# Designing a helical minibinder for a DUF2187 domain-containing protein

The target is the DUF2187 domain-containing protein from Oenococcus.

Target sequence: MPLKPNELAEQNSRFRVGDVLLAEPYGGLQHPITGQVERIYEHSLLIEITDNQKDDQITVTEMNHRAVVPMDSVEIIKRGPKPKKTETDDDA

Starting binder: SKIEEKARKKVEKIVKKFSKKYPYSKQLLKLLKQLLYEYYHLKYEEEEYEEEGEEIKEEIKELKEDIKILEQQLKAVEKKLEKEEKKAKKQ

Backbone model:
């Protein structure tokens, strides 16, 4: 019962798409941000910034509400939707 | 492994240029190096094995976009640090 390559990679990761993270100030931001995982890389994450302090608003807008953050400086505060099972009856 | 070595050498060359331009952001440069490696590894793998599926091309495009986001993060950090150095000197 083969998984697609991207499904296998996501299954083996500590993170999954849709996880909501609290990220430490990084990449020119002065305050922590809240972001939702959009892509998972080997050592980092692309997140969409969903909450930020007012002092960071210009920077956040310039980054198009996205940031690349290291995996070891974030905290998961809400889990994203469950990944599909590996069986064919997942559709039920 | 020849794809891996080719990608590593390309990335080292690029990161060397970025590290001269952004000398104060070693942690961001580490992330940039990692994403550049994934980008070139995938790109060279596509060329070697002729993997021309839309999924692979989309992933390469997404990596390129995210690398640009990292570059913006580097610029923001370096501009802020340069301002702080000048103000500390003046005071």
């Amino acid at each position: 019962m083969p998984l697609k390559p991207n499904e296998l990679a996501e299954q083996n990761s500590r993170f999954r798409v849709g996880d909501v993270l609290l990220a430490e100030p990084y990449g020119g931001l002065q305050h922590p941000i809240t972001g939702q995982v959009e892509r998972i890389y080997e050592h980092s994450l692309l997140i969409e910034i969903t909450d930020n302090q007012k002092d960071d608003q210009i920077t956040v807008t310039e980054m198009n509400h996205r940031a690349v953050v290291p995996m070891d400086s974030v905290e998961i505060i809400k889990r994203g939707p469950k990944p599909k099972k590996t069986e064919t009856d997942d559709d039920a | 492994s020849k794809i891996e070595e080719k990608a590593r050498k390309k990335v080292e060359k690029i990161v060397k240029k970025f590290s001269k331009k952004y000398p104060y952001s070693k942690q961001l440069l580490k992330l940039l190096k990692q994403l550049l490696y994934e980008y070139y590894h995938l790109k060279y793998e596509e060329e070697e094995y002729e993997e021309e599926g839309e999924e692979i091309k989309e992933e390469i495009k997404e990596l390129k976009e995210d690398i640009k986001i990292l570059e913006q993060q580097l610029k923001a950090v370096e501009k802020k640090l340069e301002k702080e150095e000048k103000k500390a000197k003046k005071q």

No laboratory binding data stand behind this document; the structures and the outcomes alike are computed predictions.

1. Would the E55S variant hurt the binder's grip on the target? The starting design is the first incumbent. Its E55, on helix 3, has no steady contact with the target, so the swap trades an idle charge for a small polar group. No, binding is predicted to hold steady, and the incumbent stays. S55 now rests against the target's K4, while the binder's neighbouring E59 and E62 find P5 and N6. These contacts probably sit at the margin of the interface, where little depends on them.

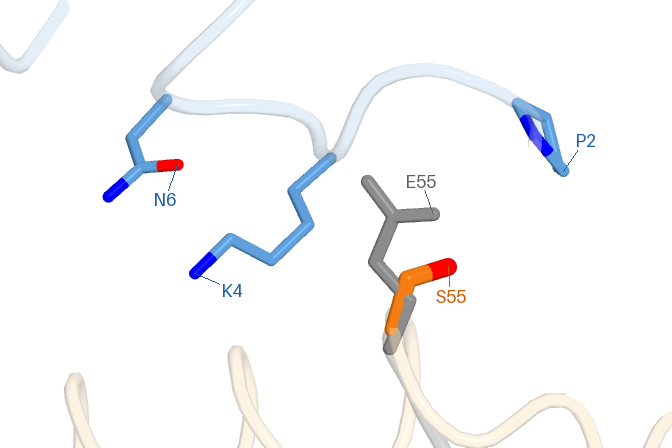
Close-up of E55S, with the old side chain in gray, the new one in orange and the target's P2, K4 and N6 in blue. These views use one predicted model apiece and draw its polar contacts as dashes; the text follows the consensus of the predictions, so the two can differ.

2. Thinking about L28I for the binder: is it worth it? L28, on helix 2, lies against the target's Y26 and G27, and its backbone hydrogen-bonds to Y26. Probably not; binding is predicted to fall a long way, so the swap is dropped. I28 still touches Y26 and G27, but the backbone hydrogen bond is gone. That loss may be part of the cost, though the contacts alone do not explain so large a drop.

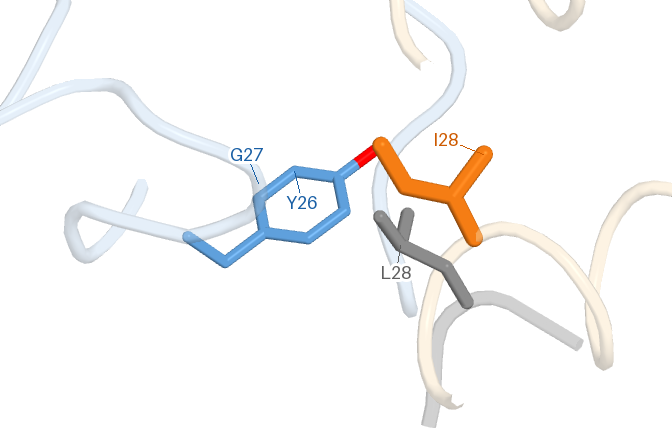
Close-up of L28I beside the target's Y26 and G27.

3. Is complex formation with the target favoured or disfavoured by K17E? The swap reverses a charge on helix 1, where K17 touches nothing on the target. Neither; formation is predicted to be unaffected, and the incumbent is kept. E17 has no steady target contact either. The likely reason is simply distance from the interface.

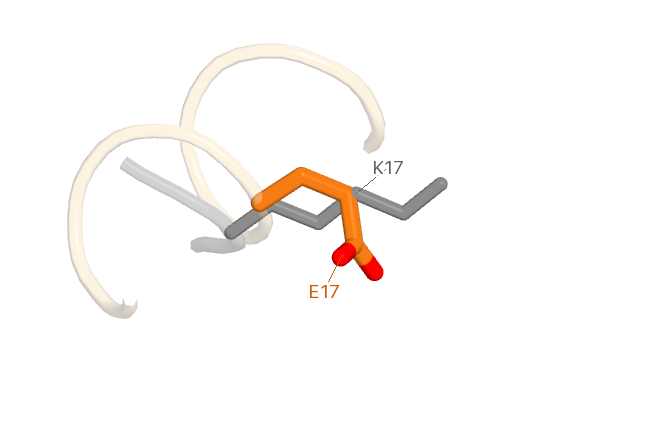
Close-up of K17E, with no target residue close enough to be drawn.

4. Is Q34L + I69T harmful or helpful to the complex with the target? On helix 2, Q34 rests against the target's H43; on helix 3, I69 covers R66 and A67. Harmful, and by a wide margin, according to the prediction; neither swap is carried forward. Yet L34 still meets H43, and T69 still meets R66 and A67. What disappears is the backbone hydrogen bond from the binder's L28 to Y26. The local contacts do not explain the size of the fall, and the pair cannot be separated here.

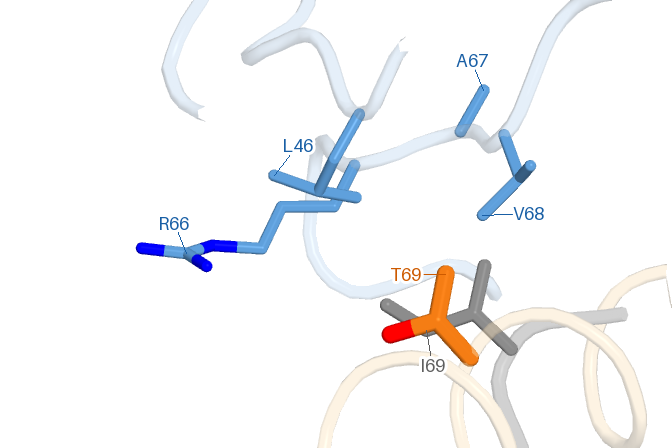
Close-up of I69T near the target's L46, R66, A67 and V68.

5. Would you expect L70F to destabilise the binder–target complex? L70, on helix 3, lies against the target's V68, and the swap puts a bulkier aromatic ring in its place. Yes, the complex is predicted to be strongly destabilised, so L70 stays. The model no longer settles on a trustworthy placement for the binder, which leaves no new contacts to read. Perhaps the ring is too large for a space that leucine fills.

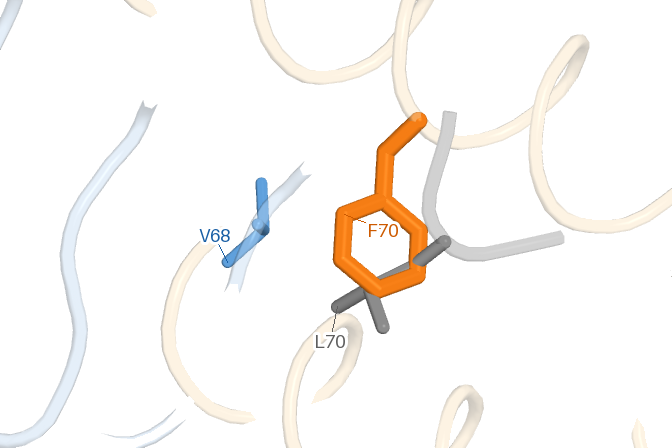
Close-up of L70F facing the target's V68.

6. Would the A76G variant hurt the binder's grip on the target? A76, on helix 3, touches the target's G28 with its single methyl group, which glycine lacks. Yes, it is predicted to weaken binding, and the incumbent stands. G76 only grazes G27 and G28. Elsewhere, the binder's L28 loses its backbone hydrogen bond to Y26, and L31 lets go of P70. Glycine also tends to loosen a helix, which may contribute.

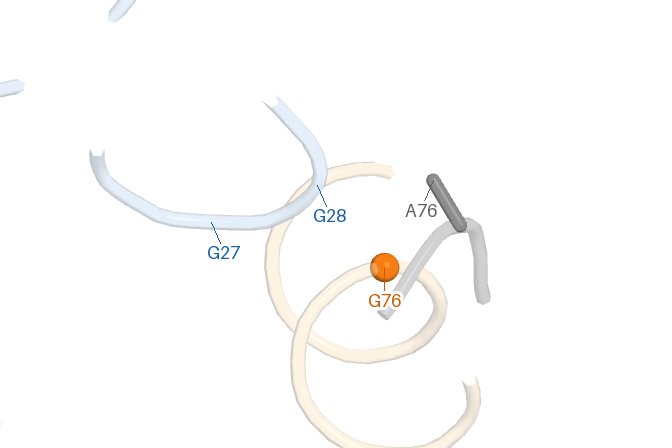
Close-up of A76G near the target's G27 and G28.

7. Thinking about D66F for the binder: is it worth it? D66, on helix 3, forms a salt bridge with the target's R39, hydrogen-bonds to Y41, and lies against Y41 and L46. Probably not; a large drop in binding is predicted, and D66 is retained. F66 touches more of the target, reaching R39, Y41, L46 and V68, but it can offer neither the salt bridge nor the hydrogen bond. Greasy contact seems a poor substitute for polar pairing here.

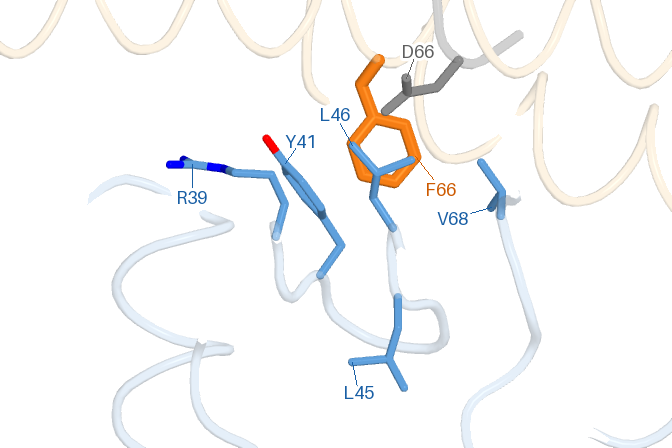
Close-up of D66F among the target's R39, Y41, L45, L46 and V68.

8. Is complex formation with the target favoured or disfavoured by L35K? L35, on helix 2, rests against the target's Y41 and V68, and the swap gives that spot a positive charge. Disfavoured, and heavily so in the prediction; the incumbent is unchanged. K35 keeps Y41 but loses V68, and the binder's Q34 and L63 also lose their contacts with H43 and Y41. A charged side chain is probably costly to bury against a greasy valine.

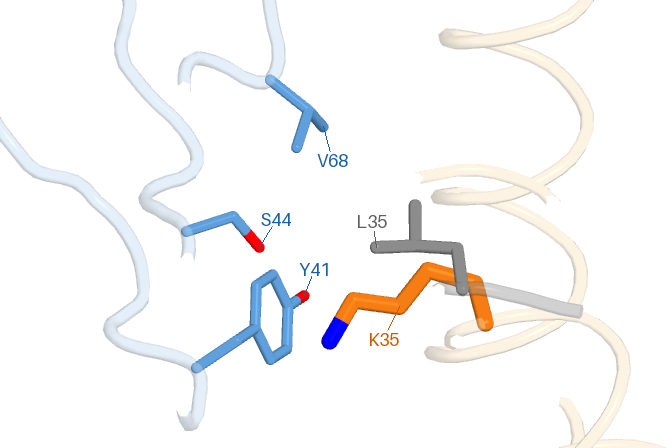
Close-up of L35K near the target's Y41, S44 and V68.

9. Is L31I harmful or helpful to the complex with the target? L31, on helix 2, spans four target residues: Y26, S44, V69 and P70. Neither; the predicted effect is roughly neutral, and L31 remains in the incumbent. I31 holds on to S44 alone. Meanwhile the binder's E65 and K79 form salt bridges with the target's R39 and E62, which may offset the lost packing.

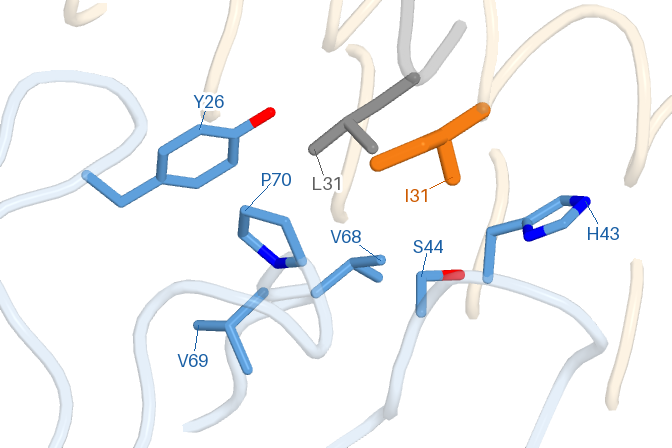
Close-up of L31I near the target's Y26, H43, S44, V68, V69 and P70.

10. Would you expect L29I + D66T + A76Y to destabilise the binder–target complex? L29, on helix 2, has no steady target contact; D66 has its links to R39 and Y41, and A76 its light touch on G28. No, the complex is predicted to be stabilised, and all three swaps enter the new incumbent. T66 gives up the salt bridge with R39 but keeps the hydrogen bond to Y41. Y76 reaches the target's T59 and E62, hydrogen-bonding to T59. That longer reach is the clearest visible gain, but no single swap can be credited.

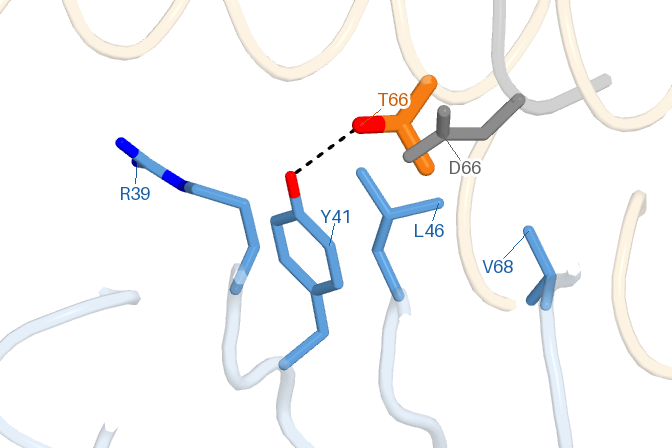
Close-up of D66T near the target's R39, Y41, L46 and V68.

11. Would the E38L + Y76K + K80L variant hurt the binder's grip on the target? In the incumbent, E38 hydrogen-bonds to the backbone of the target's E42, Y76 to T59, and K80 to the backbone of G28. Yes, it is predicted to weaken binding severely, so all three swaps are left out. L38 finds S44 and P70, and K76 gains a salt bridge with E62, but L80 only skims G28. The whole binder shifts, and L31 loses V68, V69 and P70. Losing three hydrogen bonds together is a plausible cause, with the shares unknown.

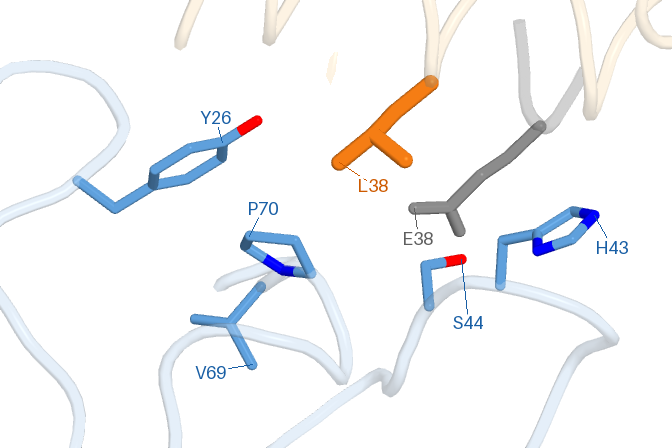
Close-up of E38L near the target's Y26, H43, S44, V69 and P70, with the old binder laid onto the new pose.

12. Thinking about E59A for the binder: is it worth it? E59, on helix 3, lies against the target's N6, and the swap removes its charge and most of its length. Probably, yes; a gain in binding is predicted, and A59 joins the incumbent. A59 rests against P5, while the binder's E62 makes a backbone hydrogen bond to R39 and E65 a salt bridge with it. A small, nonpolar side chain may simply suit the proline better.

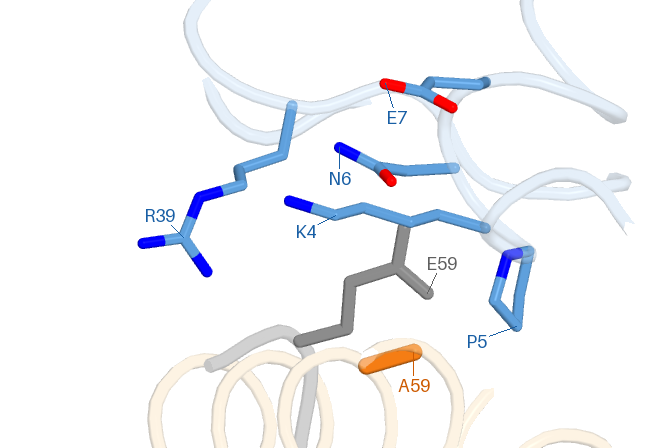
Close-up of E59A near the target's K4, P5, N6, E7 and R39.

13. Is complex formation with the target favoured or disfavoured by L28I + L63I? In the incumbent, L28 lies against the target's Y26, and L63, on helix 3, against Y41. Neither; formation is predicted to be unaffected, and both leucines stay. I28 and I63 keep the same partners, as might be expected of side chains equal in size and greasiness. L28I did far worse alone in step 2, but there it cost a backbone hydrogen bond that this incumbent already lacks.

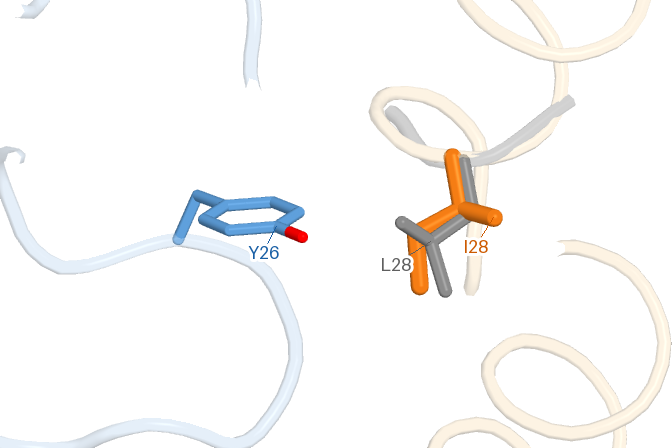
Close-up of L28I beside the target's Y26.

14. Is Q27E + L28I harmful or helpful to the complex with the target? Q27, on helix 2, touches the target's Y26 and hydrogen-bonds to the backbone of G27; L28 rests against Y26. Helpful, the prediction says, and both swaps go into the new incumbent. Yet E27 only brushes Y26, and I28 merely keeps its old contact. Elsewhere, L31 gains H43 and S44 but loses V68. The contacts do not explain the gain, and it cannot be divided between the two swaps.

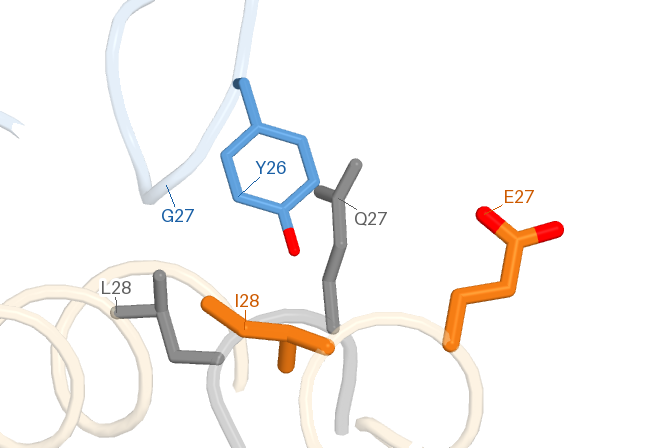
Close-up of Q27E and L28I near the target's Y26 and G27.

15. Would you expect T66F to destabilise the binder–target complex? T66 hydrogen-bonds to the target's R39 and Y41 and lies against Y41. Yes, the complex is predicted to be strongly destabilised, and T66 is kept. The model finds no placement it can stand behind, so there are no new contacts to compare. Phenylalanine cannot make the side-chain hydrogen bonds that threonine makes, which is a likely part of the trouble.

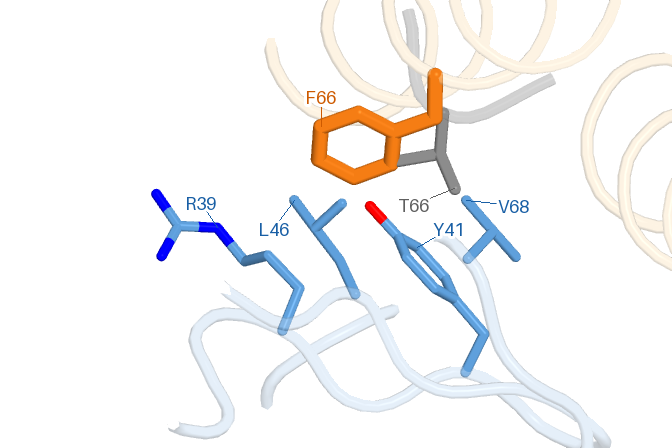
Close-up of T66F near the target's R39, Y41, L46 and V68.

16. Would the Y76F variant hurt the binder's grip on the target? Y76 rests against the target's T59 and M63 and hydrogen-bonds to E62; the swap removes only its hydroxyl group. Yes, it is predicted to weaken binding, and Y76 stays. F76 still lies against T59 and E62, but without the hydrogen bond. The binder's Q72 also loses its hydrogen bond to the backbone of E62. The missing hydroxyl is the natural suspect.

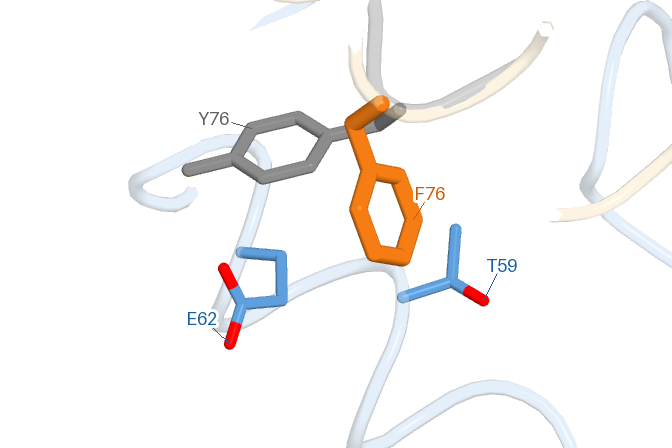
Close-up of Y76F near the target's T59 and E62, with the old binder laid onto the new pose.

17. Thinking about L31M + L70F for the binder: is it worth it? L31 touches the target's Y26, H43, S44 and P70, while L70 rests against V68. Probably not; binding is predicted to fall, and the incumbent is unchanged. M31 gains V68 and V69 but loses Y26, which F70 now touches along with V68. The binder's E27 also comes near the target's D72, a like charge. That repulsion may contribute, though the two swaps cannot be told apart.

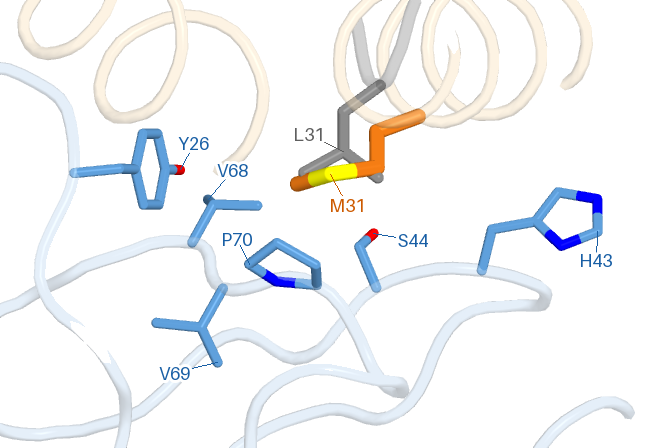
Close-up of L31M near the target's Y26, H43, S44, V68, V69 and P70.

The best design overall is therefore the incumbent from step 14, which carries Q27E, L28I, L29I, E59A, D66T and A76Y. It is predicted to bind far better than the starting design.

Final binder: SKIEEKARKKVEKIVKKFSKKYPYSKEIIKLLKQLLYEYYHLKYEEEEYEEEGEEIKEAIKELKETIKILEQQLKYVEKKLEKEEKKAKKQ

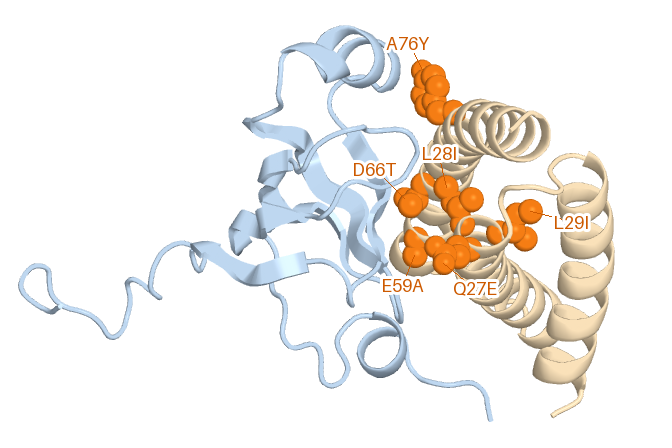
The whole final complex, with the target in pale blue, the binder in pale orange and the side chains that differ from the start as orange spheres.

What does this target want from a binder? The predictions favor two helices that set greasy side chains against its Y26, Y41 and V68, with polar groups around them. At binder position 35, they favor leucine over lysine. At 70, they favor leucine; phenylalanine falls badly alone and also sits in a losing pair. Position 66 needs a side chain that can hydrogen-bond to Y41: aspartate and threonine both serve, while phenylalanine fails in both settings.

At position 76, tyrosine looks best, touching T59 and M63 and hydrogen-bonding to E62; glycine and phenylalanine each weaken binding in the designs where they are tried. At 59, small, nonpolar alanine is favored near P5. Acidic E62 and E65 pair with the target's R39 in the final model, so they seem worth keeping, though neither is tested.

Other lessons are looser. Position 31 tolerates isoleucine in the starting design, and position 28 depends on its surroundings. The benefit of E27 is unexplained, and the case for keeping E38 and K80 rests on one combined failure. Swaps away from the interface, as at 17, are predicted to change little. Above all, avoid trading a hydrogen bond for greasy bulk, or burying a charge against V68.